# Exploring a minibinder for an Xcc1710-like protein

The target is an Xcc1710-like domain-containing protein from Pseudomonadota.

Target sequence: MALQRTIDPRQKTFTAYGEGYVSVNSERFTQPVVVTPEQIFTDWPATDFASLTPAHFEYFLGLAPEVVLFGTGAKHTFPHPQLYRSLIEAGIAIEFMNTHAACRTYNILVAEDRKVVTAVLL

Starting binder sequence: DEDDDEYEFDEEDNAYIAEKYRAWKQEHGIENGGPLRIADIRYVEAFFDELWPDLMAELRRRKAERAA

Here is the predicted structure of the unmutated complex.
Amino acid sequence: MALQRTIDPRQKTFTAYGEGYVSVNSERFTQPVVVTPEQIFTDWPATDFASLTPAHFEYFLGLAPEVVLFGTGAKHTFPHPQLYRSLIEAGIAIEFMNTHAACRTYNILVAEDRKVVTAVLL
Amino acid sequence: DEDDDEYEFDEEDNAYIAEKYRAWKQEHGIENGGPLRIADIRYVEAFFDELWPDLMAELRRRKAERAA
């Protein structure tokens, strides 16, 4: 019984989302977060859509994602492609949607054992 | 807005949604077990565009029954 690889109680899913917040495994966040099935990242420096920089997208390169889901906040908005050029050049797909859509899409993809990185603005 | 739209998804809810998505894929002839692609994301979006209000109504009904 030394192996812990099959334990799934720590798999991260969005358990709630509303105006100005998301909850991951029942923990509420009122700041932007990046979520993977294994971990919650609160050190992502993004704050809002208007202040996004290329570095905010370069952050995802280190996570080696199959796909990035990007929740743009309450309103579905598309950032200028120059902001995420590094992902394009690395062959990493990114999809933009409003934050609530990103949360529910992430939950399904995790249920299908897909490797997805989801970043949400609030 | 007030708590009317707040909902907490539990494991039963997530299993239900996942089961409905698998059935929806089968009905649409979708087989997508390979590496994750943008098309796979768009299938999920299409599923939710079609069914999200019905799914939420059913989830709320089921949860109310569990609490009764």

All structures here are computed, and each replacement's effect is judged from a model's prediction rather than measured.

## Y21K/L36F/F47Y

How does Y21K/L36F/F47Y compare with the starting binder, our initial reference?

Prediction: It scores far below. In the reference, binder Tyr21 (helix 1) and Phe47 (helix 2) rest against target Ile108, while loop residue Leu36 meets target Glu66, Val67 and Arg114. The new design has no reliable placement, so the cause is unresolved.

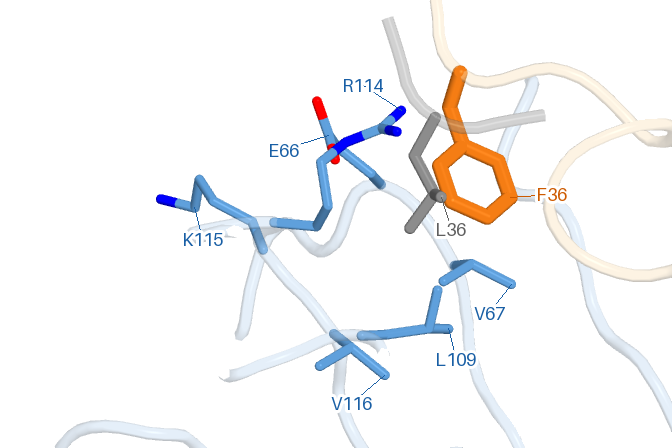
L36F near target Glu66, Val67 and Arg114, with the old side chain gray, the new one orange and target residues blue. Here and below, any dashes link polar atoms that lie close in one sampled model; the text follows the consensus of the predictions, so the two can differ.

## I17L/P35R/I41W/F48W

What does I17L/P35R/I41W/F48W do?

Prediction: The modelled interaction gets much weaker. In binder helix 2, Trp41 loses target Val67 but reaches Met97, and Trp48 adds a hydrogen bond to target Thr105. Binder Ile38 loses target Ala93, perhaps because the large rings displace the helix.

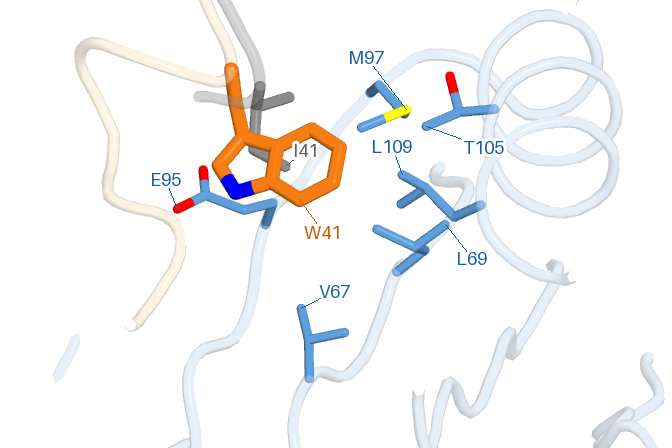
I41W near target Val67, Leu69 and Met97, with the old binder overlaid on the new pose.

## F9Y/R22M/K25L

Where does F9Y/R22M/K25L land?

Prediction: Below the reference. On the binder's strand, Tyr9 keeps phenylalanine's contacts with target Thr15 and Tyr17. In helix 1, uncharged Leu25 cannot replace lysine's salt bridge to target Glu112, a plausible cost, and Met22 only grazes that glutamate.

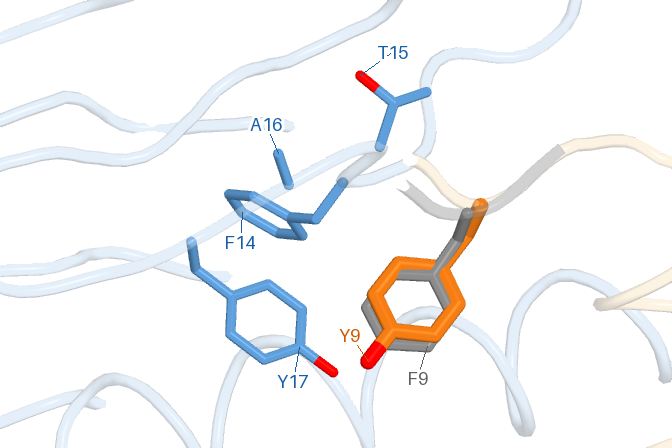
F9Y beside target Thr15 and Tyr17.

## F9Y/L36H/F47M

And F9Y/L36H/F47M?

Prediction: This design scores far lower. Binder Tyr9 adds a hydrogen bond to target Tyr17, but His36 loses leucine's loop contacts and Met47 scarcely reaches target Ile108. The lost packing may outweigh the new bond.

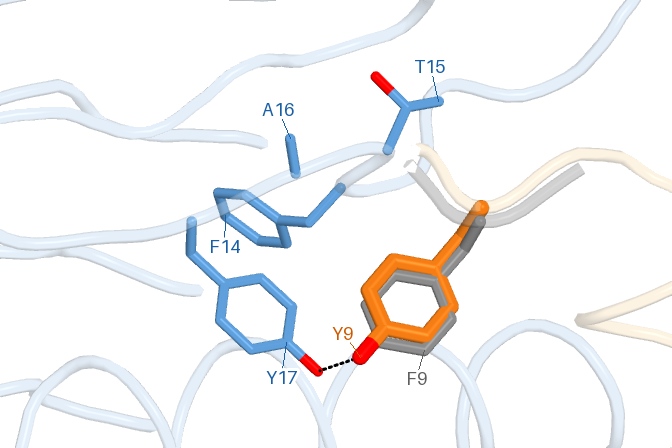
F9Y with target Thr15, Ala16 and Tyr17.

## L36N/D40Y/F48M

What follows from L36N/D40Y/F48M?

Prediction: The score is about level, and the reference stays. Binder Asn36 gives up target Val67 but hydrogen-bonds to the backbone of Lys115. In helix 2, Tyr40 trades a salt bridge to target Arg114 for a hydrogen bond and packing, while Met48 keeps target Arg104 but loses Ile108. Gains and losses may cancel.

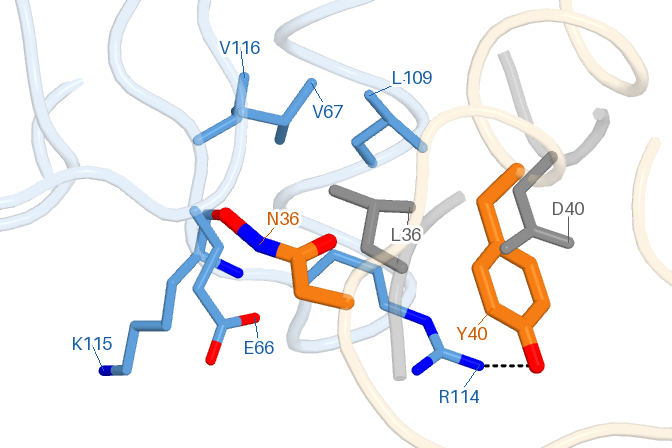
L36N/D40Y around target Glu66, Arg114 and Lys115.

## E8V/N32E/I38L

How does E8V/N32E/I38L fare?

Prediction: It roughly matches the reference, which is kept. Binder Val8, on the strand, loses the hydrogen bond to target Ser26, and Glu32, in the loop, puts negative charge near target Glu112. Leu38 in helix 2 still meets target Ala93, as suits a similar hydrophobic side chain.

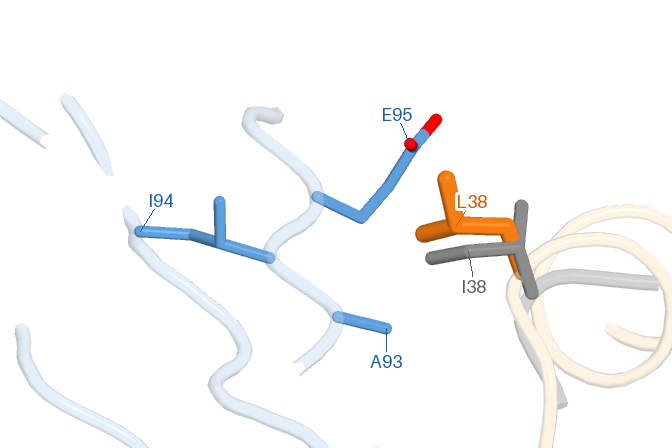
I38L beside target Ala93 and Glu95.

## A18W/N32D/V44F

What about A18W/N32D/V44F?

Prediction: The score falls far below the reference, with no trustworthy pose. Binder Val44 in helix 2 normally sits against target Thr105 and Ile108, and Ala18 in helix 1 just brushes target Ala111. Aromatic rings may crowd these spots, though this remains a guess.

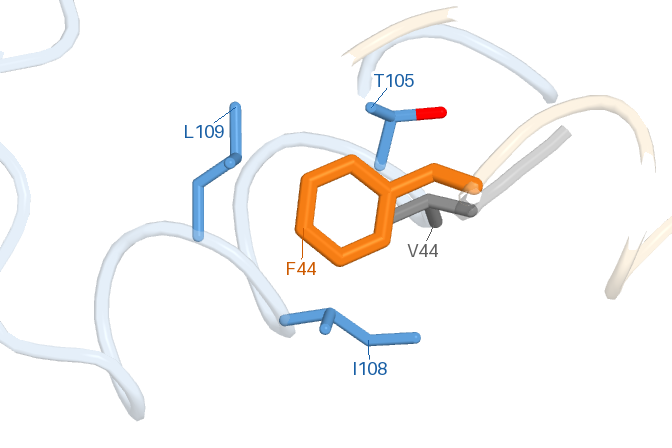
V44F near target Thr105, Ile108 and Leu109.

## Y21N/D40Y/I41K/F48P

How does the model respond to Y21N/D40Y/I41K/F48P?

Prediction: The modelled interaction is far weaker, and the binder's position is uncertain. Its Lys41 would bring charge to hydrophobic target Val67, Leu69 and Leu109, while Pro48 could distort helix 2. Neither is tested alone.

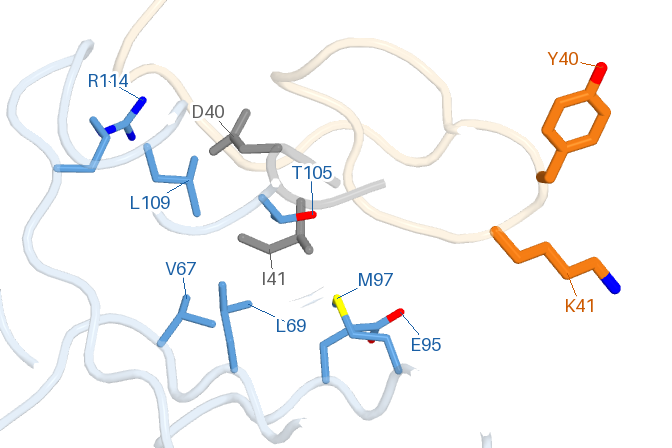
I41K/D40Y near target Val67, Leu69 and Arg114, with the variant overlaid on the earlier pose.

## N32K/L36F/F47L

Where does N32K/L36F/F47L stand?

Prediction: Far below the reference, again without a dependable pose. As in the first design, binder Leu36 becomes phenylalanine and Phe47 is replaced, so the loop's fit against target Val67 and Arg114 cannot be separated from the helix change.

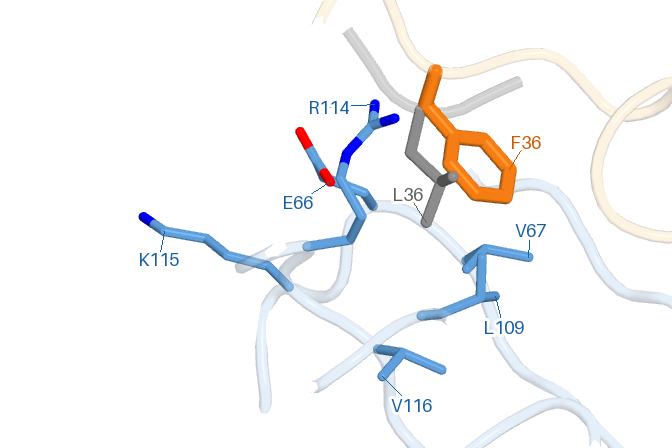
L36F near target Val67, Arg114 and Val116.

## D4N/N14L/A23Q

What happens with D4N/N14L/A23Q?

Prediction: It scores above the reference and takes its place. In binder helix 1, Leu14 settles against target Thr13 and Asn107, which asparagine only skimmed. Asn4 and Gln23 make no lasting target contact, and Phe47 eases away from target Ile108. Leucine's packing is a plausible contributor, and all three replacements carry forward.

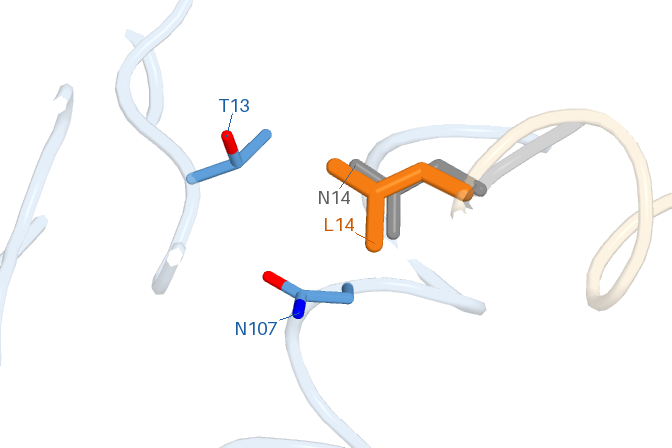
N14L beside target Thr13 and Asn107.

## D5N/L14H/F47S

How does D5N/L14H/F47S compare?

Prediction: It scores much lower. Binder His14 exchanges leucine's packing for a hydrogen bond to target Thr13. Ser47 has no lasting target contact, and binder Ile17, Ile41 and Val44 each lose one. Since Phe47 was already marginal at the interface, its ring may instead support the binder's fold.

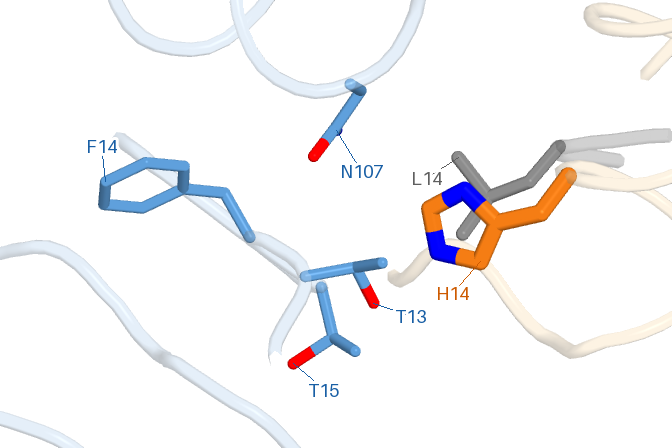
L14H beside target Thr13 and Asn107.

## E6L/I17V/F48W

What is the effect of E6L/I17V/F48W?

Prediction: The modelled interaction weakens. Near the binder's N-terminus, Leu6 loses glutamate's salt bridge to target Arg28 and its contact with target Tyr21, a possible cause. Binder Val17 and Trp48 both keep target Ile108, and Trp48 adds a hydrogen bond to the backbone of target Arg104.

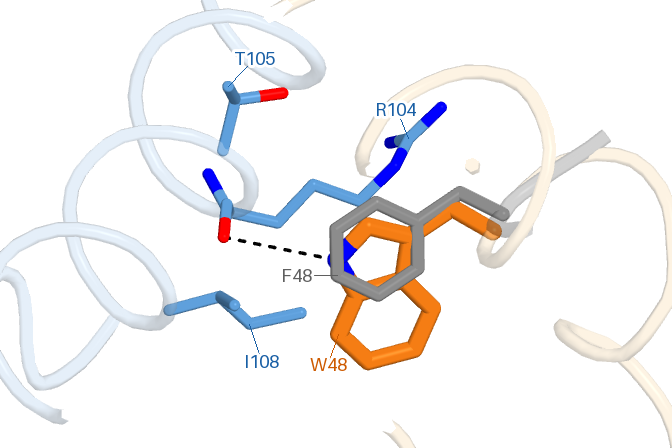
F48W beside target Arg104, Thr105 and Ile108.

## E11G/I17L/I41V/E45R

And E11G/I17L/I41V/E45R?

Prediction: The modelled interaction gets stronger, making this the reference, with all four replacements kept. In binder helix 2, Glu45 faced the like charge of target Glu95. Arg45 forms a salt bridge there, hydrogen-bonds to target His76 and the Phe96 backbone, and lies against Met97.

Binder Gly11, Leu17 and Val41 all lose target contact, while Asp3 gains target His100 and Arg104. The charge reversal is the likeliest benefit, although it is not isolated.

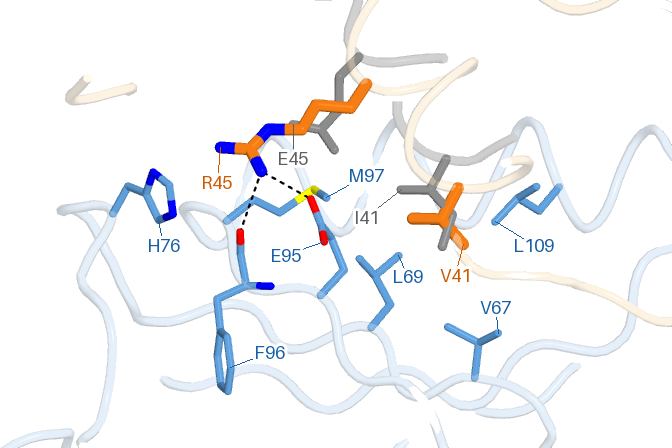
I41V/E45R around target His76, Glu95, Phe96 and Met97.

## F9A/N32D/R42H

How does F9A/N32D/R42H perform?

Prediction: It scores far below the reference. Binder Ala9 keeps the backbone pairing with target Thr15 but has no ring to cover Thr15 and Tyr17. In helix 2, His42 replaces a salt bridge to target Glu95 with a hydrogen bond. Both losses could matter.

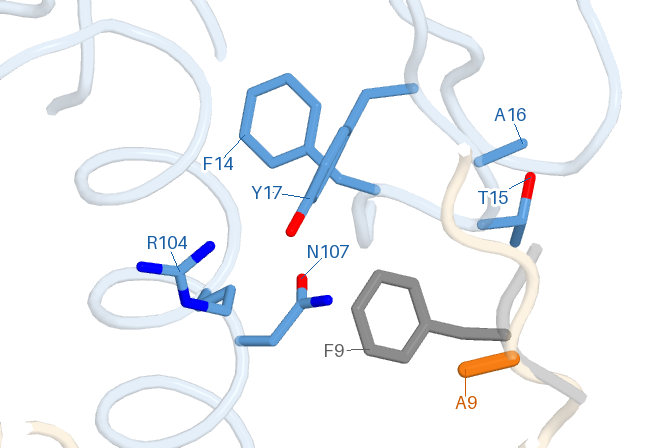
F9A near target Thr15 and Tyr17.

## N4Q/K25N/I38W

What comes of N4Q/K25N/I38W?

Prediction: A much weaker modelled interaction. Binder Asn25 loses the salt bridge to target Glu112. Trp38 keeps target Ala93 and hydrogen-bonds to Glu95, but its bulk may disturb the helix, since binder Arg45 loses its bond to target Phe96.

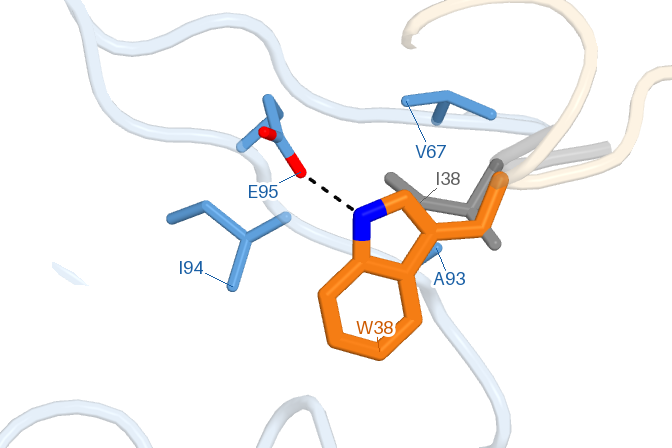
I38W beside target Ala93 and Glu95.

## L17F/L36M/R45Q

Where does L17F/L36M/R45Q fall?

Prediction: Below the reference. Binder Phe17 gains packing against target Ile108, and Met36 keeps leucine's contacts while adding target Leu109. Neutral Gln45, however, loses arginine's salt bridge and hydrogen bonds, which supports a role for positive charge beside target Glu95.

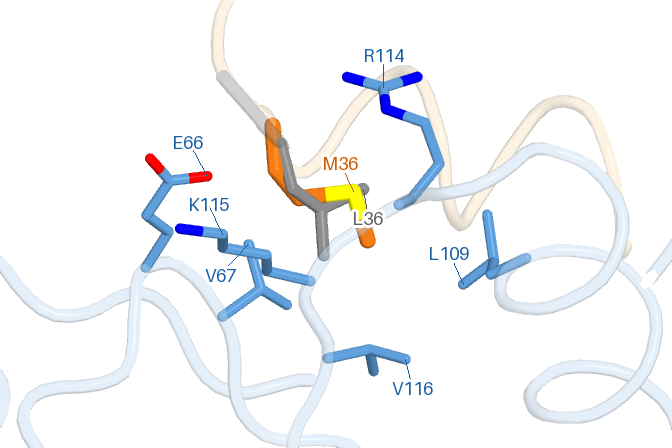
L36M among target Val67, Leu109 and Arg114.

## E2Y/Y7L/D40S

What does E2Y/Y7L/D40S change?

Prediction: The score drops. At the binder's N-terminus, Tyr2 leaves target Lys75 for Gly73, Ala74 and His100, while binder Asp3 and Asp5 lose contacts with that histidine. Leu7 preserves strand pairing with target Tyr17. Ser40 gives up the salt bridge to target Arg114 without the compensation tyrosine offered earlier, which may contribute.

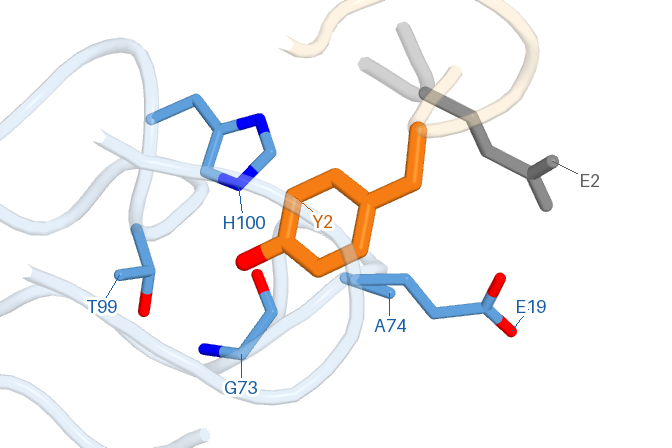
E2Y near target Gly73, Ala74 and His100, with the old binder overlaid on the new pose.

## E2Q/D3N/Y21M/L36V

How does E2Q/D3N/Y21M/L36V score?

Prediction: Far below the reference. Binder Gln2 loses target Lys75, and neutral Asn3 loses His100 and the Arg104 salt bridge. Binder Met21 keeps target Ile108 but not Glu112, and the shorter Val36 no longer reaches target Val116. These losses probably add up.

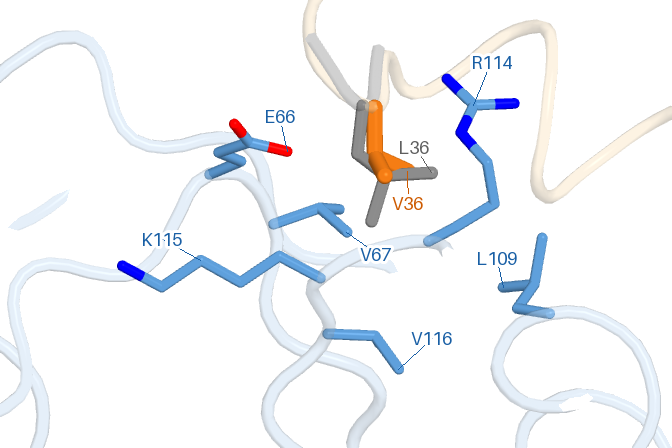
L36V near target Val67, Arg114 and Val116.

## What this target wants

The best design scores above the start and has a confidently predicted interface. It combines D4N/N14L/A23Q with E11G/I17L/I41V/E45R.

Final binder sequence: DEDNDEYEFDGEDLAYLAEKYRQWKQEHGIENGGPLRIADVRYVRAFFDELWPDLMAELRRRKAERAA

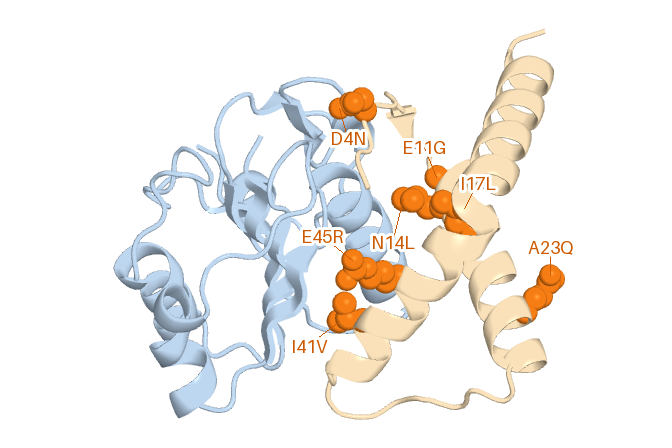
The final complex, with the target pale blue, the binder pale orange and side chains that differ from the start as orange spheres.

Because replacements always come in groups, preferences at single positions are inferences. The predictions favor a binder strand paired with target Thr15 and Tyr17, with Phe9 covering both, and leucine at binder position 14 against target Asn107. They favor binder Tyr21, Val44 and Phe48 around target Ile108, Leu36 beside target Val67 and Arg114, and modest aliphatic side chains at binder positions 38 and 41.

The favored charges complement the target: binder Arg42 and Arg45 at target Glu95, binder Lys25 at target Glu112, binder Asp40 at target Arg114, and binder Asp3 at target Arg104.

The predictions argue against aromatic rings at binder positions 36, 38, 41 and 44, and against removing salt bridges without compensation. They also favor keeping binder Tyr21 and Phe47, since every design that replaces either scores far lower.